# Swapping nanobody residues against DprA-like DNA processing chain A

The target was DprA-like DNA processing chain A: MTHRVLITGSRDWTDRHAVGLALQSELEKHGEILILNGMCERGADLHAHEYYLMHGSKWVREKEFPADWSRDCTSSCYHKPRYRNGERYCPLAGHLRNQAMVDFGADVCLAFPLEDSRGTYDCMKRAKKAKIPVRNLGFGGERCQPRLNYHSMPHRGCILR

The starting nanobody, numbered sequentially along its chain, was: QWQLVESGGGLVQAGGSLRLSCTASGRGFGRFPMGWYRQTAGNEREWVAFINAEGRTNYADSVKGRFTISRDNAKNTVYLQMNSLKPEDTAVYYCARVLLWGGGPPEPDYWGQGTPVTVSS

In silico complex, binder last:
């Protein structure tokens, strides 16, 4: 059975090695993974997508869950629409995307929050409610172990067990 | 945990050919992308070639058309066939398991010890 990995994290997450090492660890452990990715254009979602672009194969696949920012917020949404560069968007779209990923189902949620990452903590809460194990690999999370054989790397990455 | 052991380096005349091999000890070899890197005297390691789990390849501009990366997943081995060798190809060649591609050269998470290649004029 394909091991489903839900990725959530800050749009400002910069440590792409942490995201890559976490996904490599899931691949080593389970042999075949499906990455559930919210497709934010930057941060942890981007780093997970970059991992998929490098590693994509029958063993490593990605299912995209982009937010529908253009959805209609008038009759069924309690938020007023907002505008960016003259275009209307729905501020609830990110939360609906998070719920859609959780509803699809995952074997683990790998989370990369920064201290005030509201969207990431929202996704983590939804995953916990759905009984998906959540591994917090960001602020307030698990301790990293340095990889001593990475002497030429820009920084020491974490090895997750 | 992975170990990578390169072999096949040596002395060769310009215009000649050489095949490097890299044998991995580690679970799931065929599921991970692999690469070759080289280090010339006085310079940092530079990426040479990449092969993913599906067999797709990419090369540094300096070696395109002359070098071919391939893999044999049954033998846990990746190869670098080097043809039309030039003195500037003289370097220590390293096998690596690739972790990320961040807009620059691929970034590895495991390295071999290296195999020296000398191309004489």

Every structure and change in binding described here was computed, and none was measured.

## CDR3 and the target's helices

The first mutant, Arg97→Gln in the binder's CDR3, was predicted to be very harmful. Arg97 had formed a salt bridge with Glu28 on a target helix, and with glutamine the model could not place the nanobody reliably. Glutamine is shorter and uncharged, so losing the charge pair was the likely cause.

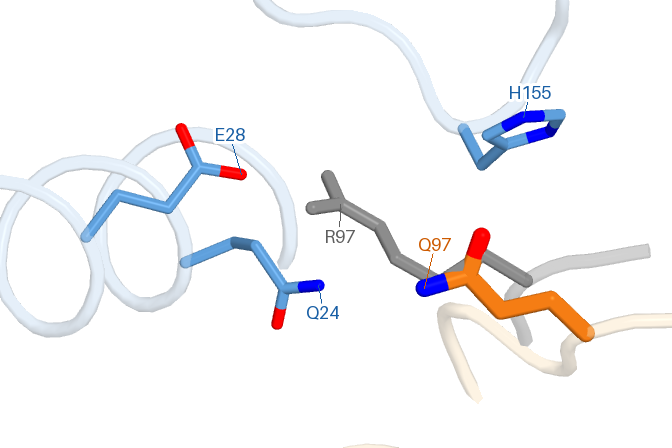
Arg97→Gln near target Gln24, Glu28 and His155, with the old side chain in gray, the new one in orange and target residues in blue. Throughout, dashed lines are the polar contacts of just the one model drawn; a bond that most other predictions lack is treated as absent in the text.

Pro108→Leu, further along CDR3, came out behind in the prediction. The proline had only grazed target Tyr150 and Met153, and leucine grazed target His17, while the binder's neighboring Glu107 lost its hydrogen bond to that histidine. Proline restricts the backbone, so it may have mattered mainly for loop shape.

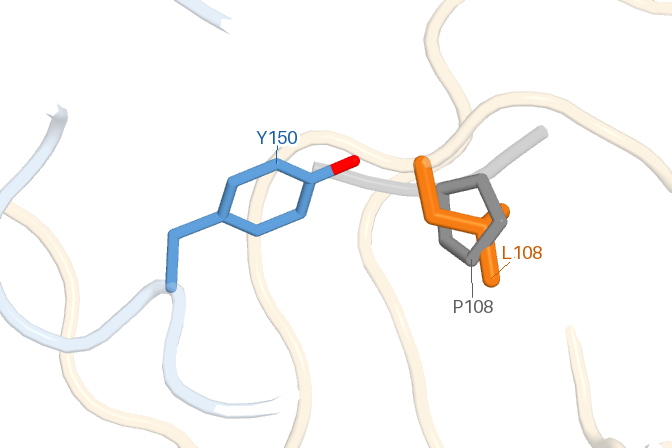
Pro108→Leu shown with target Tyr150.

With Leu99→Asp in CDR3, the modelled interaction got far weaker. Leu99 had nestled against target His17, Gly20, Leu21 and Gln24, with its backbone hydrogen-bonded to target His55. The mutant had no dependable binding mode, probably because burying a carboxylate on this patch cost water contacts and replaced little of the packing.

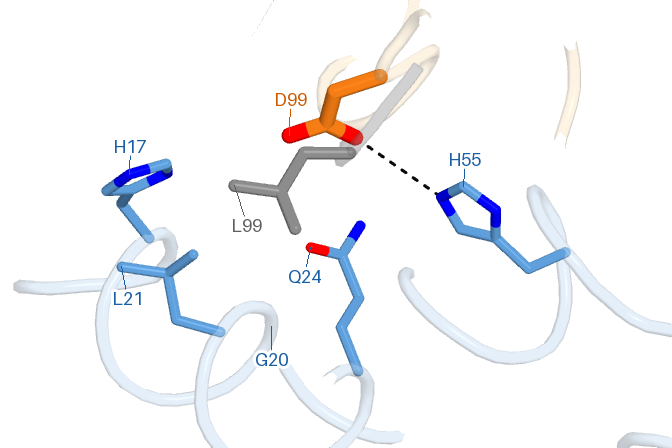
Leu99→Asp among target His17, Gly20, Leu21, Gln24 and His55.

Next door, Val98→Tyr was expected to hurt badly. Valine had rested on target Met54 and hydrogen-bonded to target Gln24 through its backbone. No trustworthy complex emerged with tyrosine, which suggested that the ring was too bulky for the space.

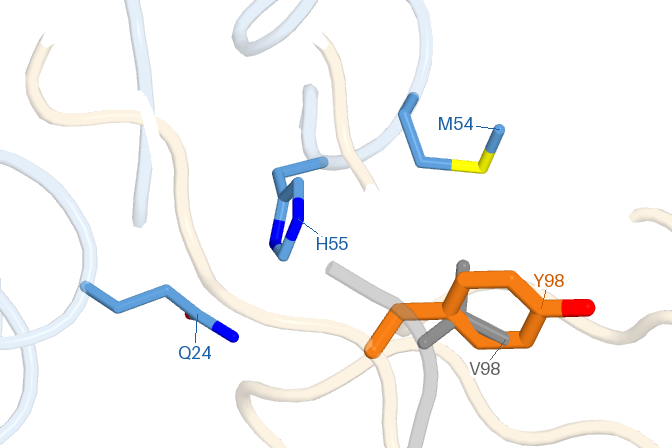
Val98→Tyr laid onto the earlier design's pose, with target Gln24, Met54 and His55.

At the same position, Val98→Ile came out ahead in the prediction and became the working design. Isoleucine kept the contacts with target Met54 and Gln24, and its backbone gained a hydrogen bond to target His55. It is beta-branched like valine and only one carbon larger, so it plausibly filled the space better while preserving the local backbone shape.

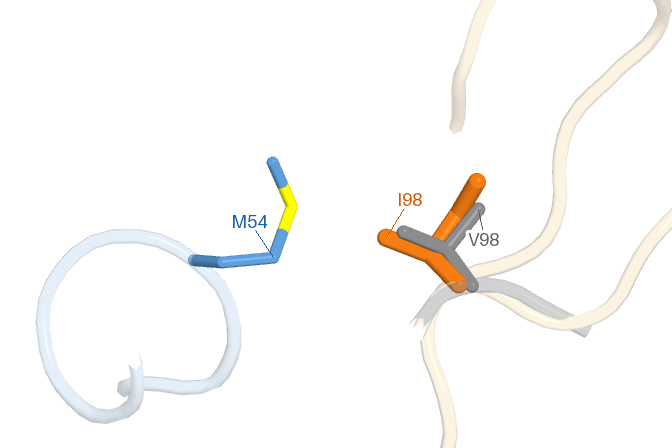
Val98→Ile beside target Met54.

## CDR1 near target Leu27 and Trp59

Phe32→Met in CDR1 made binding much less likely, by the model, than for the Ile98 working design. The ring had covered target Gln24, Leu27 and Glu28, whereas methionine reached only Gln24. Binder Leu99, Trp101 and Glu107 picked up contacts, but Ile98 and Asp109 lost their hydrogen bonds to target Gln24. A broad, rigid ring seemed to brace this helix better than a flexible chain.

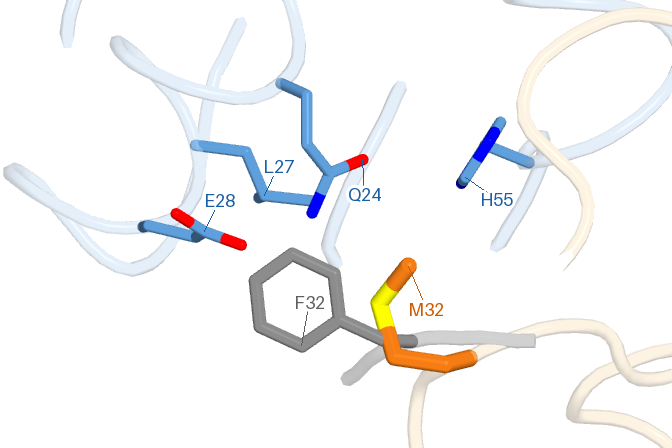
Phe32→Met with target Gln24, Leu27, Glu28 and His55.

Gly30→Glu, also in CDR1, was predicted to be harmless but no help, and it was not kept. Both residues merely brushed target Trp59. The position apparently lay at the rim, with room for a charged side chain but little for it to do.

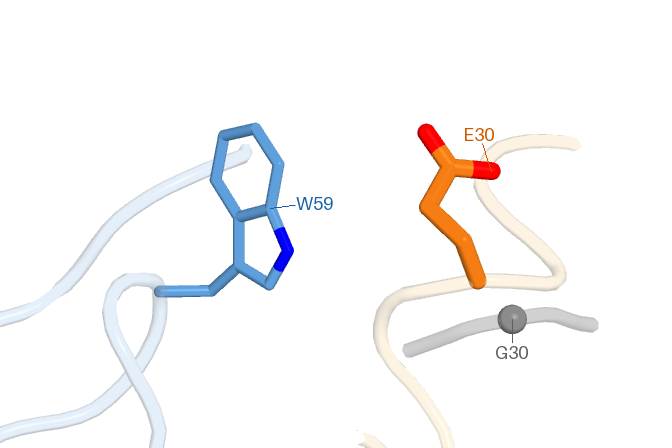
Gly30→Glu beside target Trp59.

## CDR3 near target Arg16 and Met54

The modelled interaction got weaker with Glu107→Met. Glutamate had made a salt bridge with target Arg16 and a hydrogen bond with target His17. Methionine only leaned on His17, and binder Pro33 lost contact with target Met54. Nonpolar packing was evidently a poor trade for those polar contacts.

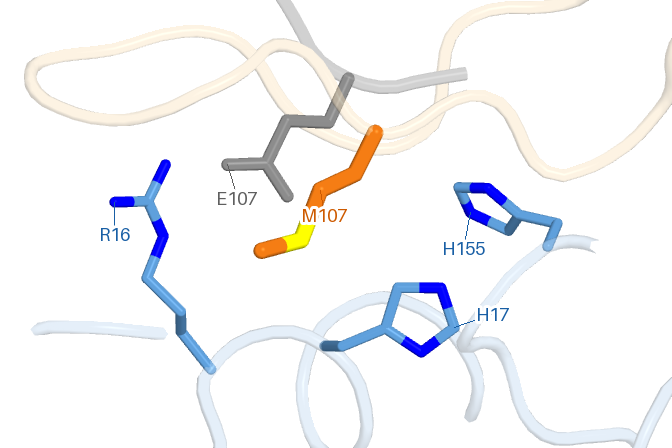
Glu107→Met with target Arg16, His17 and His155.

The adjacent swap, Pro106→Ala, was expected to hurt. Proline had lain against target Met54, while alanine made no consistent contact. Binder Pro33 also came away from Met54, although binder Ala53 gained contact with target Trp59. Lost packing, a looser loop or both could have been responsible.

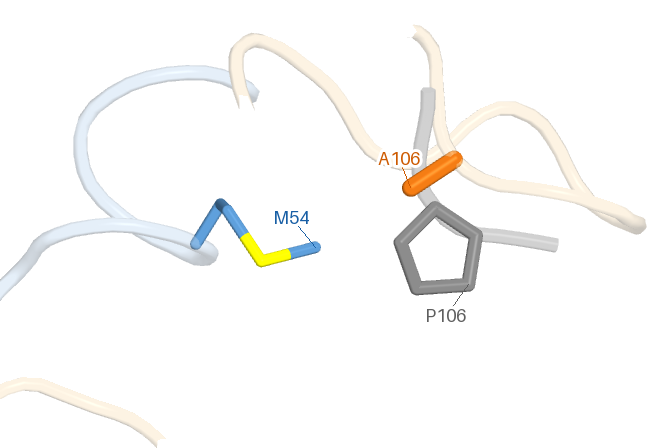
Pro106→Ala beside target Met54.

## Across the CDR1 and CDR3 surface

Arg31→Tyr in CDR1 fell far behind the working design in the prediction. Arginine had hydrogen-bonded to the backbone of target Gly31 and lain against both that residue and target Trp59. With tyrosine, the model found no convincing placement. A stiff ring probably could not follow these target loops as arginine's long, flexible chain did.

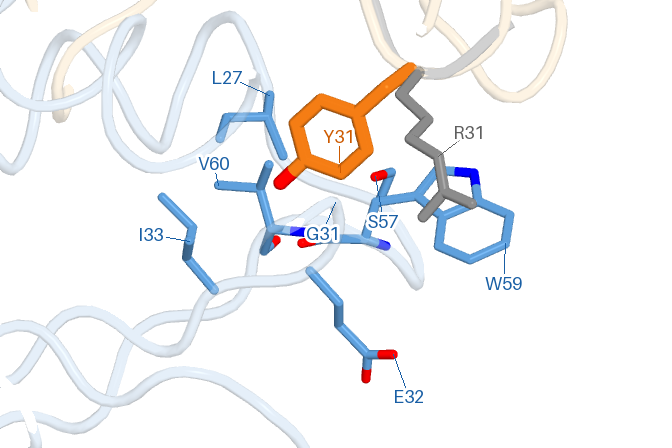
Arg31→Tyr laid onto the earlier design's pose, with target residues including Leu27, Gly31, Glu32 and Trp59.

In CDR3, Leu100→Asn was predicted to be strongly harmful. Leucine had packed against target Arg16, whose side chain offers a nonpolar stem beneath its charged tip. Asparagine only skimmed target Tyr51, Met54 and His55, and binder Pro33 lost its contact with Met54. Leucine and asparagine have similar shapes, which pointed to hydrophobic character as the missing feature.

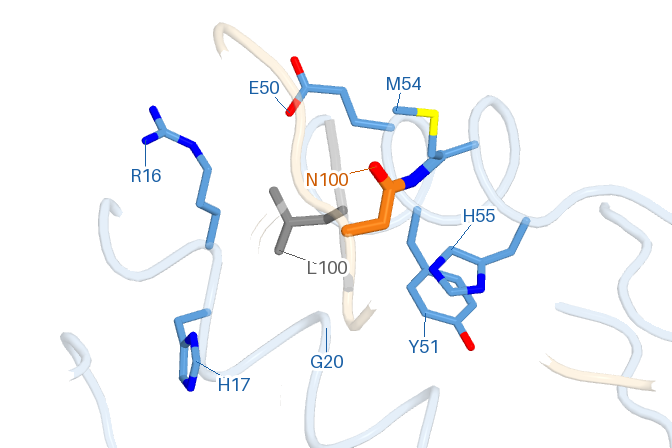
Leu100→Asn with target residues including Arg16, Tyr51, Met54 and His55.

Arg97→Gln, now made alongside Ile98, left the modelled interaction much weaker. In the working design, Arg97 rested against target Gln24 as well as pairing with target Glu28. The mutant again could not be placed with confidence, so Ile98 had apparently not made the salt bridge dispensable.

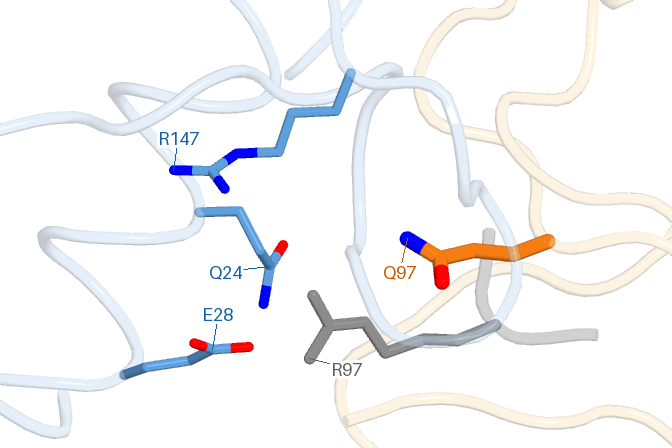
Arg97→Gln with target Gln24, Glu28 and Arg147.

Tyr110→Leu, at the end of CDR3, was predicted to be helpful and joined Ile98 in the working design. In the starting complex, tyrosine had hydrogen-bonded to and packed against target Arg147, but by this stage it made only glancing contact with target Glu28, Arg147 and Tyr150. Leucine had no persistent target contact at all, so the contacts did not explain the gain.

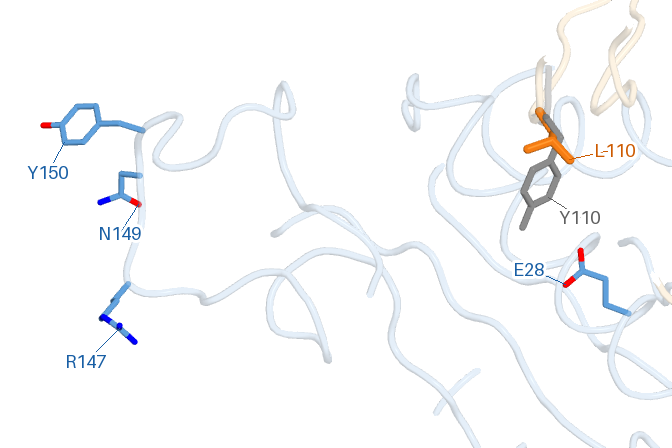
Tyr110→Leu with target Glu28, Arg147, Asn149 and Tyr150.

Trp101→Leu in CDR3 left the nanobody far less likely to bind, by the model, than the updated working design. Tryptophan had sat on target Met54, with a hydrogen bond between its backbone and that of target Glu50. Leucine instead met target Arg16 and His17 as the nanobody changed position.

Binder Trp2, Arg45 and Leu100 found contacts with target Glu28, Met153 and Met54, respectively. However, binder Pro33 and Phe50 left target Met54, and binder Glu54 stopped packing against target Ser57. The large indole ring probably helped fix the orientation of the whole interface.

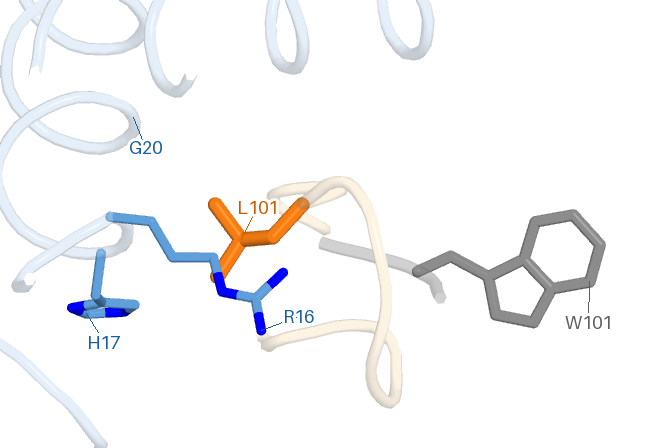
Trp101→Leu with the old binder laid onto the new pose, showing target Arg16, His17 and Gly20.

Back in CDR1, Arg31→His was expected to hurt a great deal. Histidine kept arginine's contacts with target Gly31 and Trp59 and even added a hydrogen bond to Trp59, but the nanobody moved. Binder Trp2 reached target Glu28 and binder Leu100 reached target His17, while binder Pro33 and Phe50 lost target Met54 and binder Glu54 lost target Ser57.

The shorter side chain may have kept its local contacts only by pulling the rest of the binder out of place. Together with the tyrosine mutant, this suggested a need for arginine's reach and flexibility, and possibly its charge.

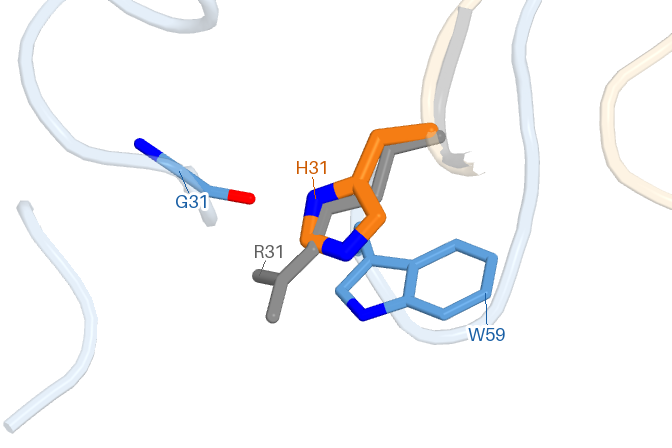
Arg31→His with the old binder laid onto the new pose, showing target Gly31 and Trp59.

Arg97→Gln, made with both Ile98 and Leu110 present, came out far behind in the prediction. Arginine had still packed against target Gln24 and paired with target Glu28, and without it the complex was again uncertain. The same result in three backgrounds strengthened the case for a long, positively charged side chain here.

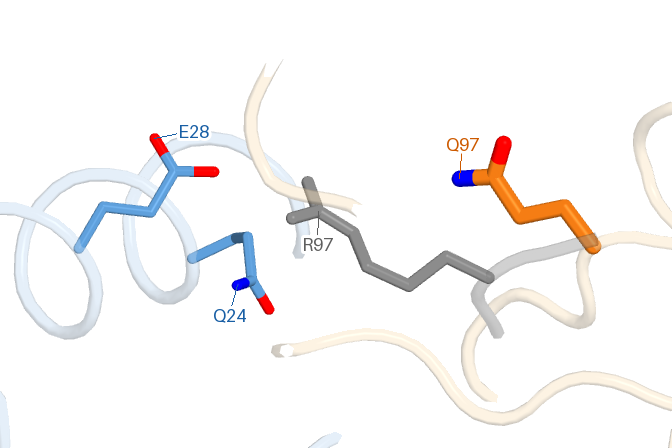
Arg97→Gln beside target Gln24 and Glu28.

## The whole interface

The best design carried Val98→Ile and Tyr110→Leu, and it came out far ahead of the start in the prediction, with a confidently modelled interface.

Its sequence was: QWQLVESGGGLVQAGGSLRLSCTASGRGFGRFPMGWYRQTAGNEREWVAFINAEGRTNYADSVKGRFTISRDNAKNTVYLQMNSLKPEDTAVYYCARILLWGGGPPEPDLWGQGTPVTVSS

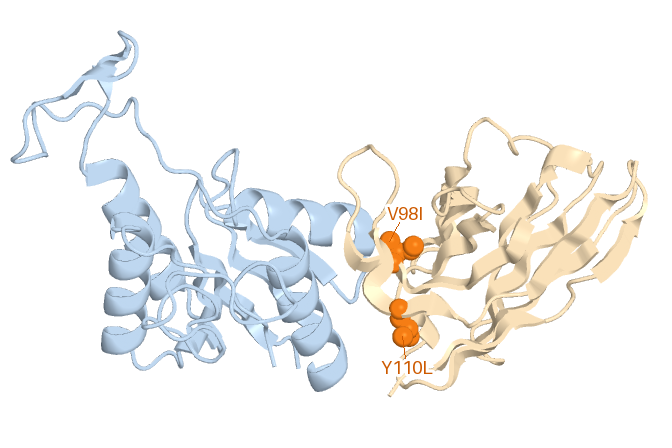
The whole final complex, with the target in pale blue, the binder in pale orange and the changed side chains, Ile98 and Leu110, as orange spheres.

The predictions favored a hydrophobic stretch of CDR3 laid across the target's helices and secured by backbone hydrogen bonds. Binder position 98 did best with beta-branched isoleucine, positions 99 and 100 with leucine, and position 101 with tryptophan. Target Met54 was a focus of the packing, met by binder Pro33, Phe50, Ile98 and Trp101, while the aromatic ring of binder Phe32 covered target Gln24, Leu27 and Glu28.

Around that core, the model favored complementary charges, with binder Arg97 facing target Glu28 and binder Glu107 facing target Arg16. It also preferred a long arginine at binder position 31 to reach target Gly31 and Trp59, and prolines at binder positions 106 and 108. Binder position 30 tolerated glutamate, and position 110 did better with leucine for reasons the contacts left open.

The predictions argued against removing either salt bridge, making binder position 99 or 100 polar, putting a ring at 31 or 98, or giving up the ring at 32 or 101. New contacts did not rescue any mutant that pulled binder Pro33 and Phe50 away from target Met54.